# Substitution by substitution: a nanobody against an Armatimonadota nucleotidyltransferase

The target, a nucleotidyltransferase from Armatimonadota: MKPENVPAIEKLAQALNESGVKWVLVGGMALTLHGGSLLTSDCDLAFEKSEDNLQRLKSALESISARPLRASDNGEYELDFSTLLAPFMHLKSEVGPVDLINRLPGVDSFEGLYSRSVEIDVDGIEIRIASIDDLIRLKSGTDRPKDALHLEMLKALINLE

The starting nanobody: QVQLQESGGGLVQAGGSLRLSCAASGTLFRINIMGWYRQAPGKERELVAGILINGITAYADSVKSRFTISRDNAKNTVYLQMNSLKPEDTAVYYCAAENLFNDRVQYWGQGTQVTVSS

This is the structural model for those sequences.
């Protein structure tokens, strides 16, 4: 993987949009695109789970040669719906790592996430990003003591931006 | 893979100070939090101080004002300055490398013993 992964989100978004995928960016890259200063290369996707959207997602991911992180680089790999629907799926691809996020702790549904999300333009490419409130909800989904300190740091990061 | 190397533990009298260091190496692109955890005998491991790559920090109430976490991004090294040490600070201290948004990204050092005598 290349150390300069800044264009990875743009290339990924272009592939997803060209295939008509209904998706929302979550995680650290979403916060960065809200104007945050946290540097990250991770692209974390939430997506609608209708059969039509899963087929579009499969096509988009195949267009960038995506396959599970642990899969061999040799030969062809065909994504199937069970892979797309795994609770956490880490993919490698031509545009860098892509994480599929199917569990949304603290958030009511994908449709709720989508309706609260915002669209932004990054160099002519439309990217839908989760609201700041939903990014907080996604972090708040556990009650372990370390999660309280991590959430404190997240809220401090958001207040700087 | 992320490798973490702690140093700086030892025996110190109550009221004294120690400075722990943790050097991180390997594939760091997913790491945006460094933390110091401690584990006393018979207790669960607890996060006592954390720092984001941009410098934002948080502390457990039990160590606030006495412990300071800091980082040197050029060296990929995190420090824990521990002042006004108490016997109840006695523990194995572990450095951890984590991701704020992905709980599955977590790496540990081997730990360093801190013993505070009365």
């Amino acid at each position: 993987m290349k150390p300069e992964n800044v264009p990875a989100i743009e290339k990924l978004a272009q592939a997803l949009n060209e295939s008509g995928v209904k998706w929302v960016l979550v995680g650290g890259m979403a916060l960065t695109l809200h104007g945050g200063s946290l540097l990250t290369s991770d692209c974390d996707l939430a997506f609608e789970k209708s059969e039509d959207n899963l087929q579009r997602l499969k096509s988009a991911l195949e267009s960038i040669s995506a396959r599970p992180l642990r899969a061999s680089d040799n030969g062809e790999y065909e994504l199937d719906f069970s892979t797309l629907l795994a609770p956490f799926m880490h993919l490698k691809s031509e545009v860098g790592p892509v994480d599929l996020i199917n569990r949304l702790p603290g958030v009511d549904s994908f449709e709720g996430l989508y309706s609260r999300s915002v669209e932004i333009d990054v160099d002519g490419i439309e990217i839908r990003i989760a609201s700041i409130d939903d990014l907080i909800r996604l972090k708040s989904g556990t009650d372990r003591p370390k999660d309280a300190l991590h959430l404190e740091m997240l809220k401090a990061l958001i207040n700087l931006e | 893979q992320v490798q973490l190397q702690e140093s700086g533990g030892g025996l110190v009298q109550a009221g004294g100070s120690l400075r722990l260091s943790c050097a991180a190496s390997g594939t760091l692109f997913r790491i945006n939090i460094m933390g110091w955890y401690r584990q006393a005998p018979g207790k669960e491991r607890e996060l006592v101080a954390g720092i984001l790559i941009n410098g934002i920090t948080a502390y457990a109430d039990s160590v606030k004002s006495r412990f300071t976490i800091s980082r040197d991004n050029a060296k990929n090294t995190v420090y824990l300055q521990m002042n006004s040490l108490k016997p109840e600070d006695t523990a194995v201290y572990y450095c951890a490398a984590e991701n704020l948004f992905n709980d599955r990204v977590q790496y540990w050092g081997q730990g360093t013993q801190v013993t505070v005598s009365s």

The site centred on a helical stretch of the target from K146 to L160, charged at one end and greasy at the other. The nanobody laid CDR2 and some framework along it, while CDR3 reached the target's G27, G28, L31 and F88. In CDR1, R30 formed salt bridges with the target's D42 and D99.

Every structure and outcome here was computed, and no binding was measured. Residues are numbered sequentially along each chain, without an antibody scheme. Each step changed the parent sequence, meaning the best nanobody so far.

## Step 1: L52R and F101E

Placing L52R and F101E in the parent sequence shifted predicted binding sharply for the worse. L52 in CDR2 had rested on the target's M153 and L157, and F101 in CDR3 on its G27, G28, L31, L38 and L154. The variant could not be placed reliably. Both substitutions brought charge to nonpolar surfaces, so either could have been responsible.

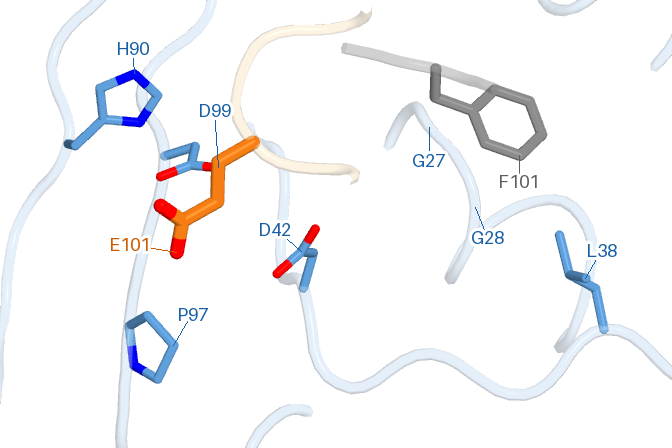
F101E laid onto the parent's pose near target G27, G28 and L38, with the old side chain gray, the new one orange and target residues blue. Here and below, any dashes link polar atoms that lie close in one sampled model; the text goes by what most predictions agree on, which may be fewer bonds.

## Step 2: R30K and I56Y

The computed verdict on R30K with I56Y was greatly reduced binding, with no dependable pose. Lysine kept R30's charge but lacked its forked hydrogen-bonding tip. I56 in CDR2 had nestled among the target's M153, A156, L157 and L160, where tyrosine may have been too bulky.

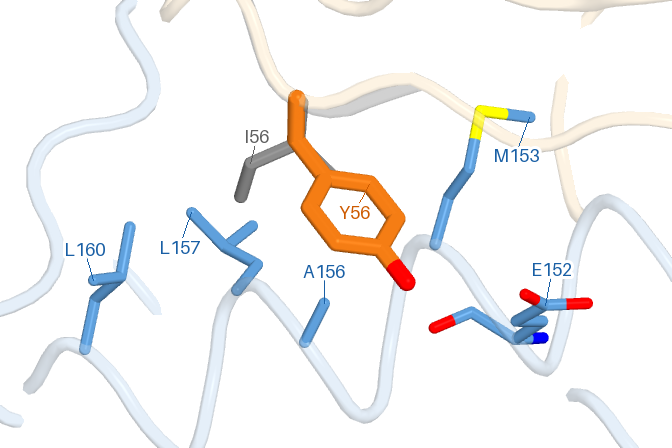
I56Y laid onto the parent's pose beside target M153, A156, L157 and L160.

## Step 3: N32S and T57D

Once N32S and T57D were introduced, the nanobody became a weaker predicted binder. In CDR1, the shorter serine gave up N32's contact with target L38, while position 57 in CDR2 still only grazed target M153. R30 also lost its salt bridges, and gains elsewhere, such as I31 meeting target L39, apparently did not compensate.

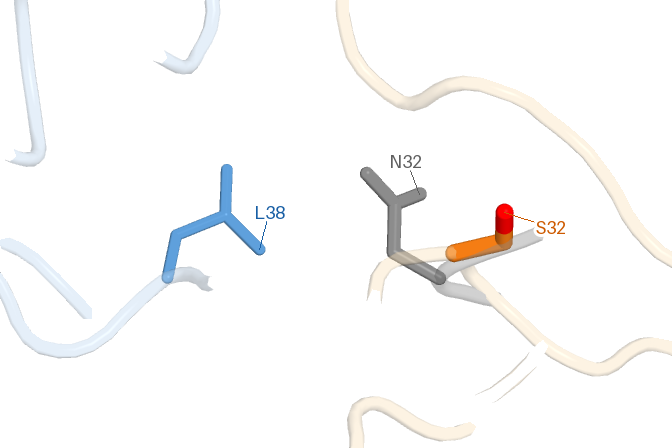
N32S beside target L38.

## Step 4: F29N and N54K

The F29N and N54K variant was predicted to associate less readily than its parent. Position 29 in CDR1 stayed peripheral, while K54 in CDR2 settled against the target's L157 and L160. The pose shifted, and R30 traded its salt bridges to target D42 and D99 for one to E161. The rearrangement may have cost more than the new contacts returned.

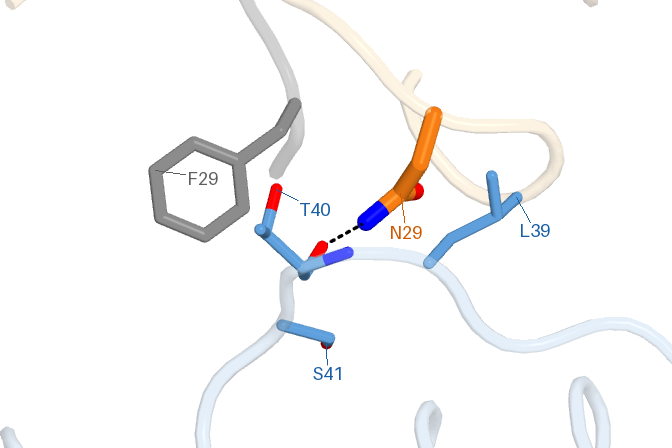
F29N near target L39, T40 and S41, with the old binder laid onto the new pose.

## Step 5: F29T and N32D

With F29T and N32D, predicted affinity increased, and both were carried forward. T29 merely brushed the target's T40 and S41, and D32 kept the L38 contact that the similarly shaped asparagine had made. These contacts do not explain the gain.

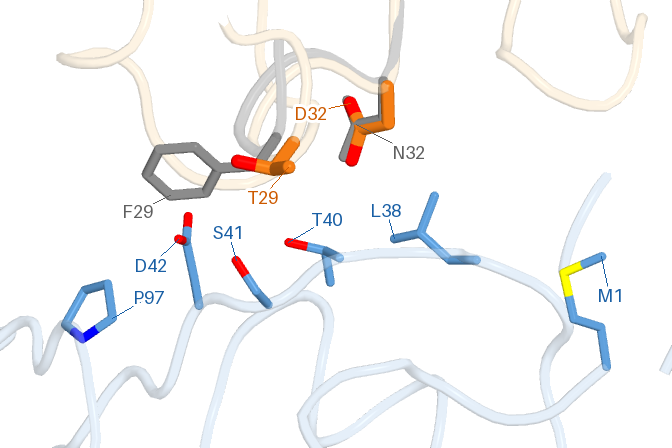
F29T and N32D near target L38, T40 and S41.

## Step 6: L28I and N102F

All told, the L28I and N102F variant bound more strongly in the model and became the parent sequence. Position 28 in CDR1 had no lasting target contact before or after. In CDR3, N102's hydrogen bond to target D99 gave way to a ring lying against the target's V26, G27, D44, F88, I101 and L138.

Covering this largely nonpolar patch is the likeliest explanation, though N102F was not tested alone. The nanobody's D103 also gained a salt bridge to target K146, while D32 left target L38.

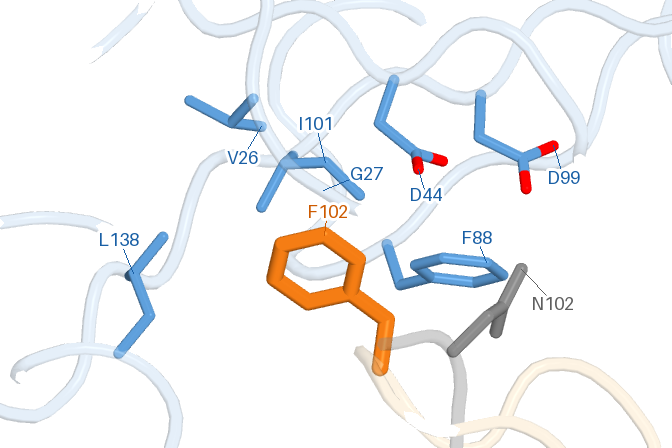
N102F among target V26, G27, D44, F88, I101 and L138.

## Step 7: Y59H and R104I

Adding Y59H and R104I shifted predicted binding unfavorably. Position 59 in CDR2 skimmed target L149 either way. In CDR3, isoleucine kept R104's contact with target F88 but gave up its salt bridges to D42, D44 and D99. Losing those looked costly, but this pair could not separate that from an effect of Y59H.

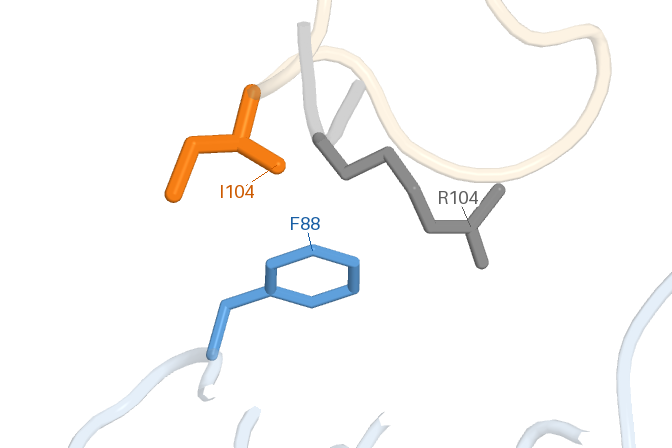
R104I beside target F88, with the old binder laid onto the new pose.

## Step 8: N54M and D103I

For N54M with D103I, the modelled verdict was much reduced binding, and no convincing pose emerged. N54 had sat at the interface's edge, whereas D103 in CDR3 had paired with the target's R144 and K146. Isoleucine cannot form those salt bridges, making it the more obvious suspect.

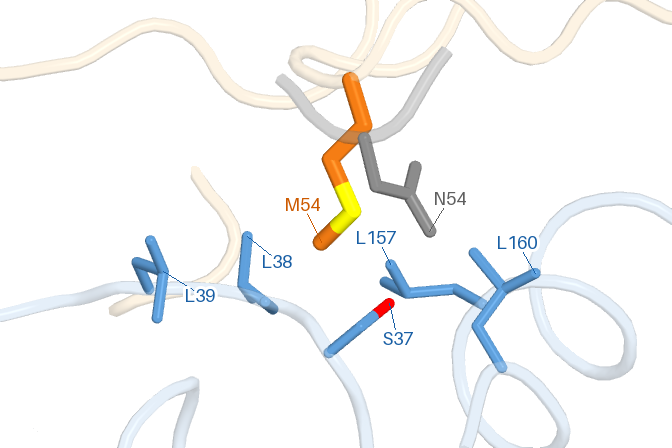
N54M near target L38, L157 and L160.

## Step 9: G50D and F101V

With G50D and F101V in place, the nanobody became a far weaker predicted binder with no trustworthy pose. G50 in CDR2 had lain just within reach of target M153, where a charged side chain may not fit. Valine was probably too short to span the target surface under F101, which now comprised G27, G28, L135, L138 and L154.

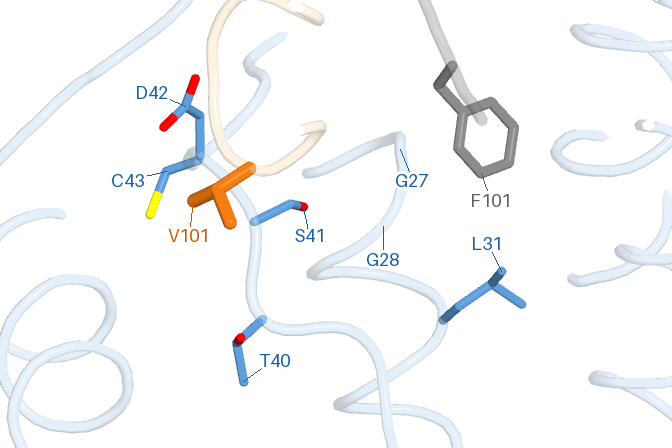
F101V laid onto the parent's pose near target G27, G28 and L31.

## Step 10: I53M and Y59W

The variant carrying I53M and Y59W was expected to associate far less readily. In CDR2, M53 lost a faint contact with target L38, W59 still grazed target L149, and neighbouring A58 came away from L149. Such small changes do not account for so large a drop.

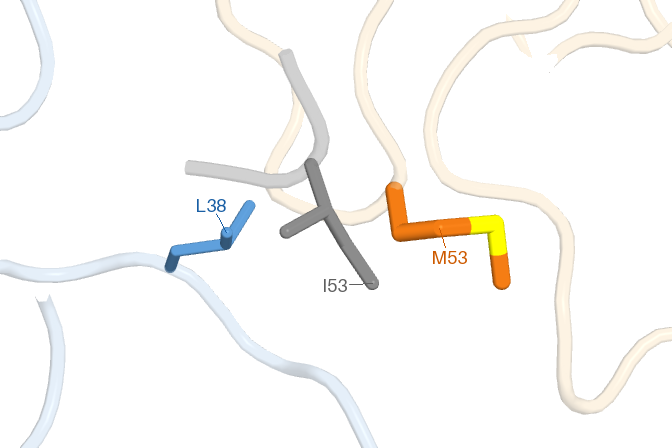
I53M beside target L38.

## Step 11: I33M and I56R

Computed affinity decreased steeply with I33M and I56R, and the pose became uncertain. I33 in CDR1 had leaned on the target's H150 and M153. Arginine at 56, like tyrosine earlier, put a larger, more polar group on the greasy end of the helix. That suggests a preference for compact hydrophobes there, although I33M may have contributed.

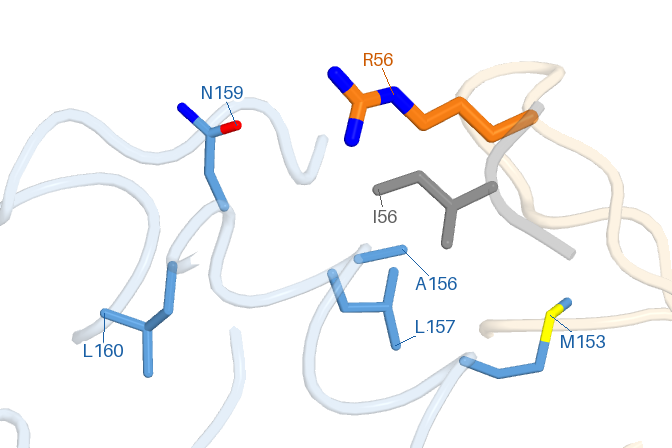
I56R near target M153, A156, L157 and L160.

## Step 12: N54I and F102I

Overall, the N54I and F102I variant was predicted to bind much more weakly. I54 gained contact with target L157, but I102 held none of the patch that phenylalanine had covered. The nanobody's E98 also lost its hydrogen bond to target H150. Being hydrophobic was apparently not enough at 102 without the ring's reach and flat face.

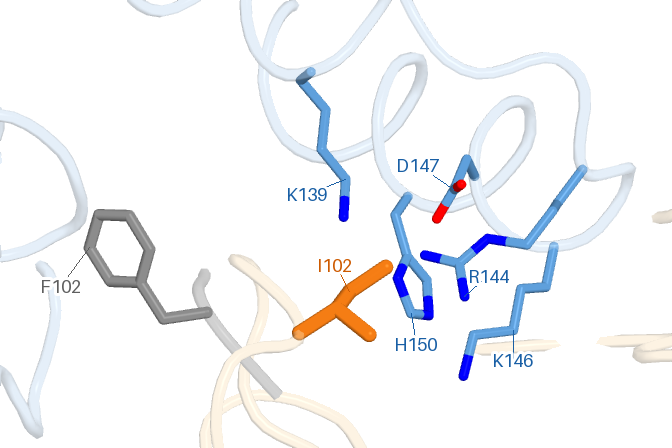
F102I near target K139, R144 and K146, with the old binder laid onto the new pose.

## Step 13: I53F and R104I

Placed in the parent sequence, I53F and R104I shifted predicted binding favorably, and both were kept. F53 found no consistent target contact, and I104 again kept target F88 while surrendering the salt bridges. R30 lost its bridges too, while I31 settled onto the target's L39 and T40, and N99 took over L100's backbone hydrogen bond to target K139.

R104I had also been part of the loss in step 7, so its companion substitution mattered. The salt bridges to the target's aspartates were evidently dispensable here, though the contacts leave F53's role unexplained.

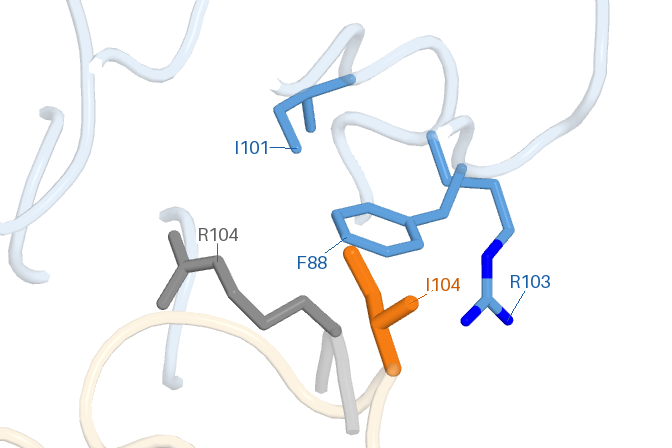
R104I near target F88, I101 and R103, with the old binder laid onto the new pose.

## Step 14: I51F and L52I

The verdict on I51F with L52I was a large fall in predicted binding. In CDR2, F51 remained marginal to target M153, and I52 still touched M153 and L157. However, I31 left the target's L39 and T40, and A58 left its L149. Extra bulk or altered branching may have changed how the loop sat.

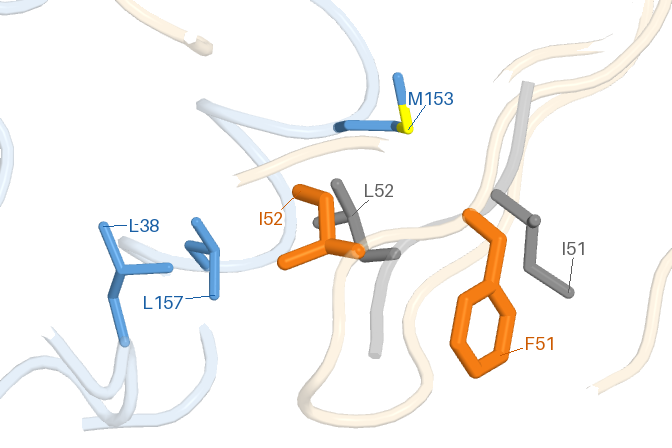
L52I and I51F near target L38, M153 and L157.

## Step 15: E98D and N99E

Once E98D and N99E were introduced in CDR3, the nanobody became a much weaker binder in the model. D98 kept the salt bridge to target K146 but lost the hydrogen bond to H150, plausibly because it was shorter. The backbone hydrogen bond to target K139 passed from position 99 back to L100, and I31 again lost its contacts.

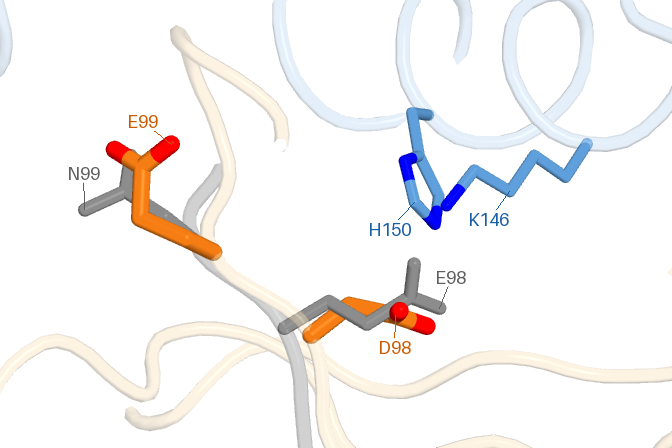
E98D and N99E near target K146 and H150.

## Step 16: I33V and F102S

The I33V and F102S variant was computed to associate far less readily. V33 kept target M153 but no longer reached H150. S102 abandoned the target's V26, G27, D44 and I101 and only brushed K146. As in step 12, replacing the ring vacated that patch, a likely contributor to the loss.

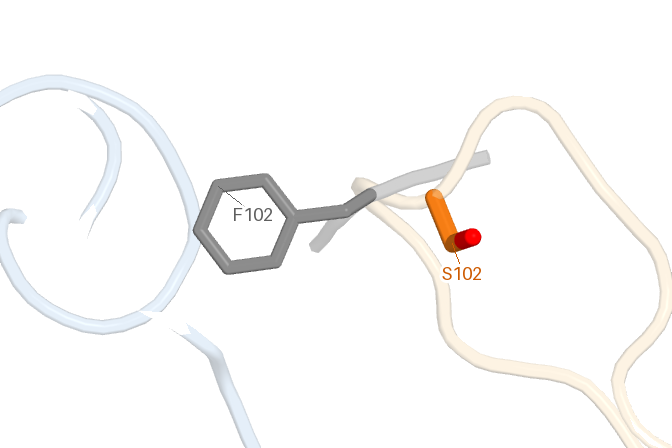
F102S, with the old binder laid onto the new pose and no target residue close enough to draw.

## Step 17: E98Q and L100M

Predicted affinity decreased sharply with E98Q and L100M. M100 touched target L154 just as leucine had. Neutral Q98 stayed against target H150 but lost both that hydrogen bond and the K146 salt bridge, and the pose shifted. Together with step 15, this suggests that position 98 needed glutamate's length as well as its charge.

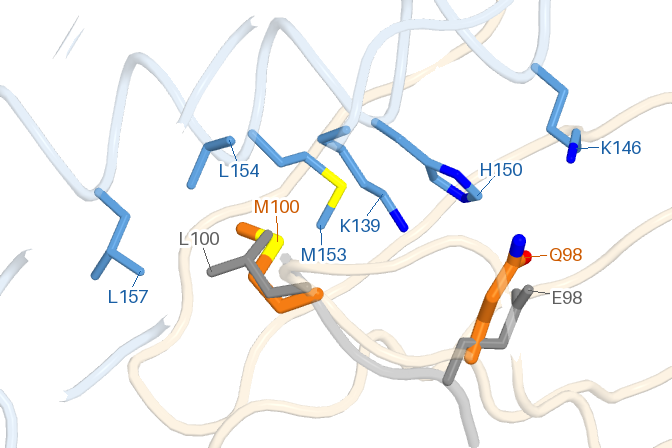
L100M and E98Q near target K146, H150 and L154.

## The best design

The best design came from step 13 and carried L28I, F29T, N32D, I53F, N102F and R104I. Its predicted binding was far better than the start's, with a confidently modelled interface.

Its sequence: QVQLQESGGGLVQAGGSLRLSCAASGTITRIDIMGWYRQAPGKERELVAGILFNGITAYADSVKSRFTISRDNAKNTVYLQMNSLKPEDTAVYYCAAENLFFDIVQYWGQGTQVTVSS

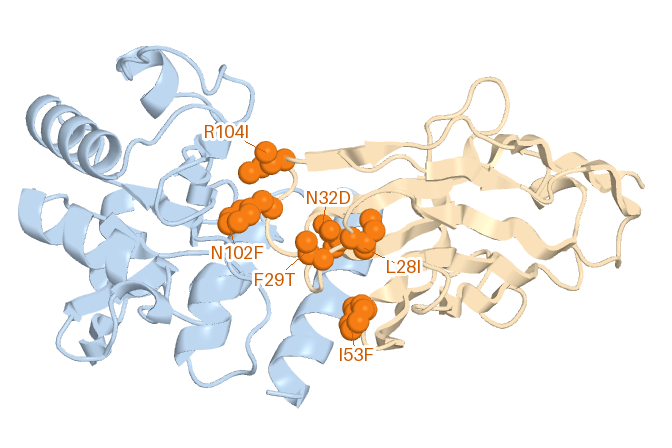
The final complex, with the target pale blue, the binder pale orange and side chains that differ from the start as orange spheres.

## What this target wants

The predictions favor compact hydrophobes along the target's L149 to L160 stretch, supplied by the nanobody's I33, L47, L52, I56, A58 and L100. They favor aromatic rings at nanobody positions 101 and 102, covering the target's G27, G28, L31 and L154 and its V26, D44 and I101. They also favor acids facing the target's basic residues: E98 for K146 and H150, and D103 for R144 and K146. At the edges, the nanobody's I31 met target L39 and T40, and I104 met F88, with no salt bridges to target D42 or D99 required.

The models argue against charged or bulky residues on the helix's greasy end, smaller side chains at 101 or 102, and shortening E98 or neutralizing either acid. Even conservative swaps near these anchors accompanied large predicted losses. Because every substitution came with a partner, each of these preferences remains an inference.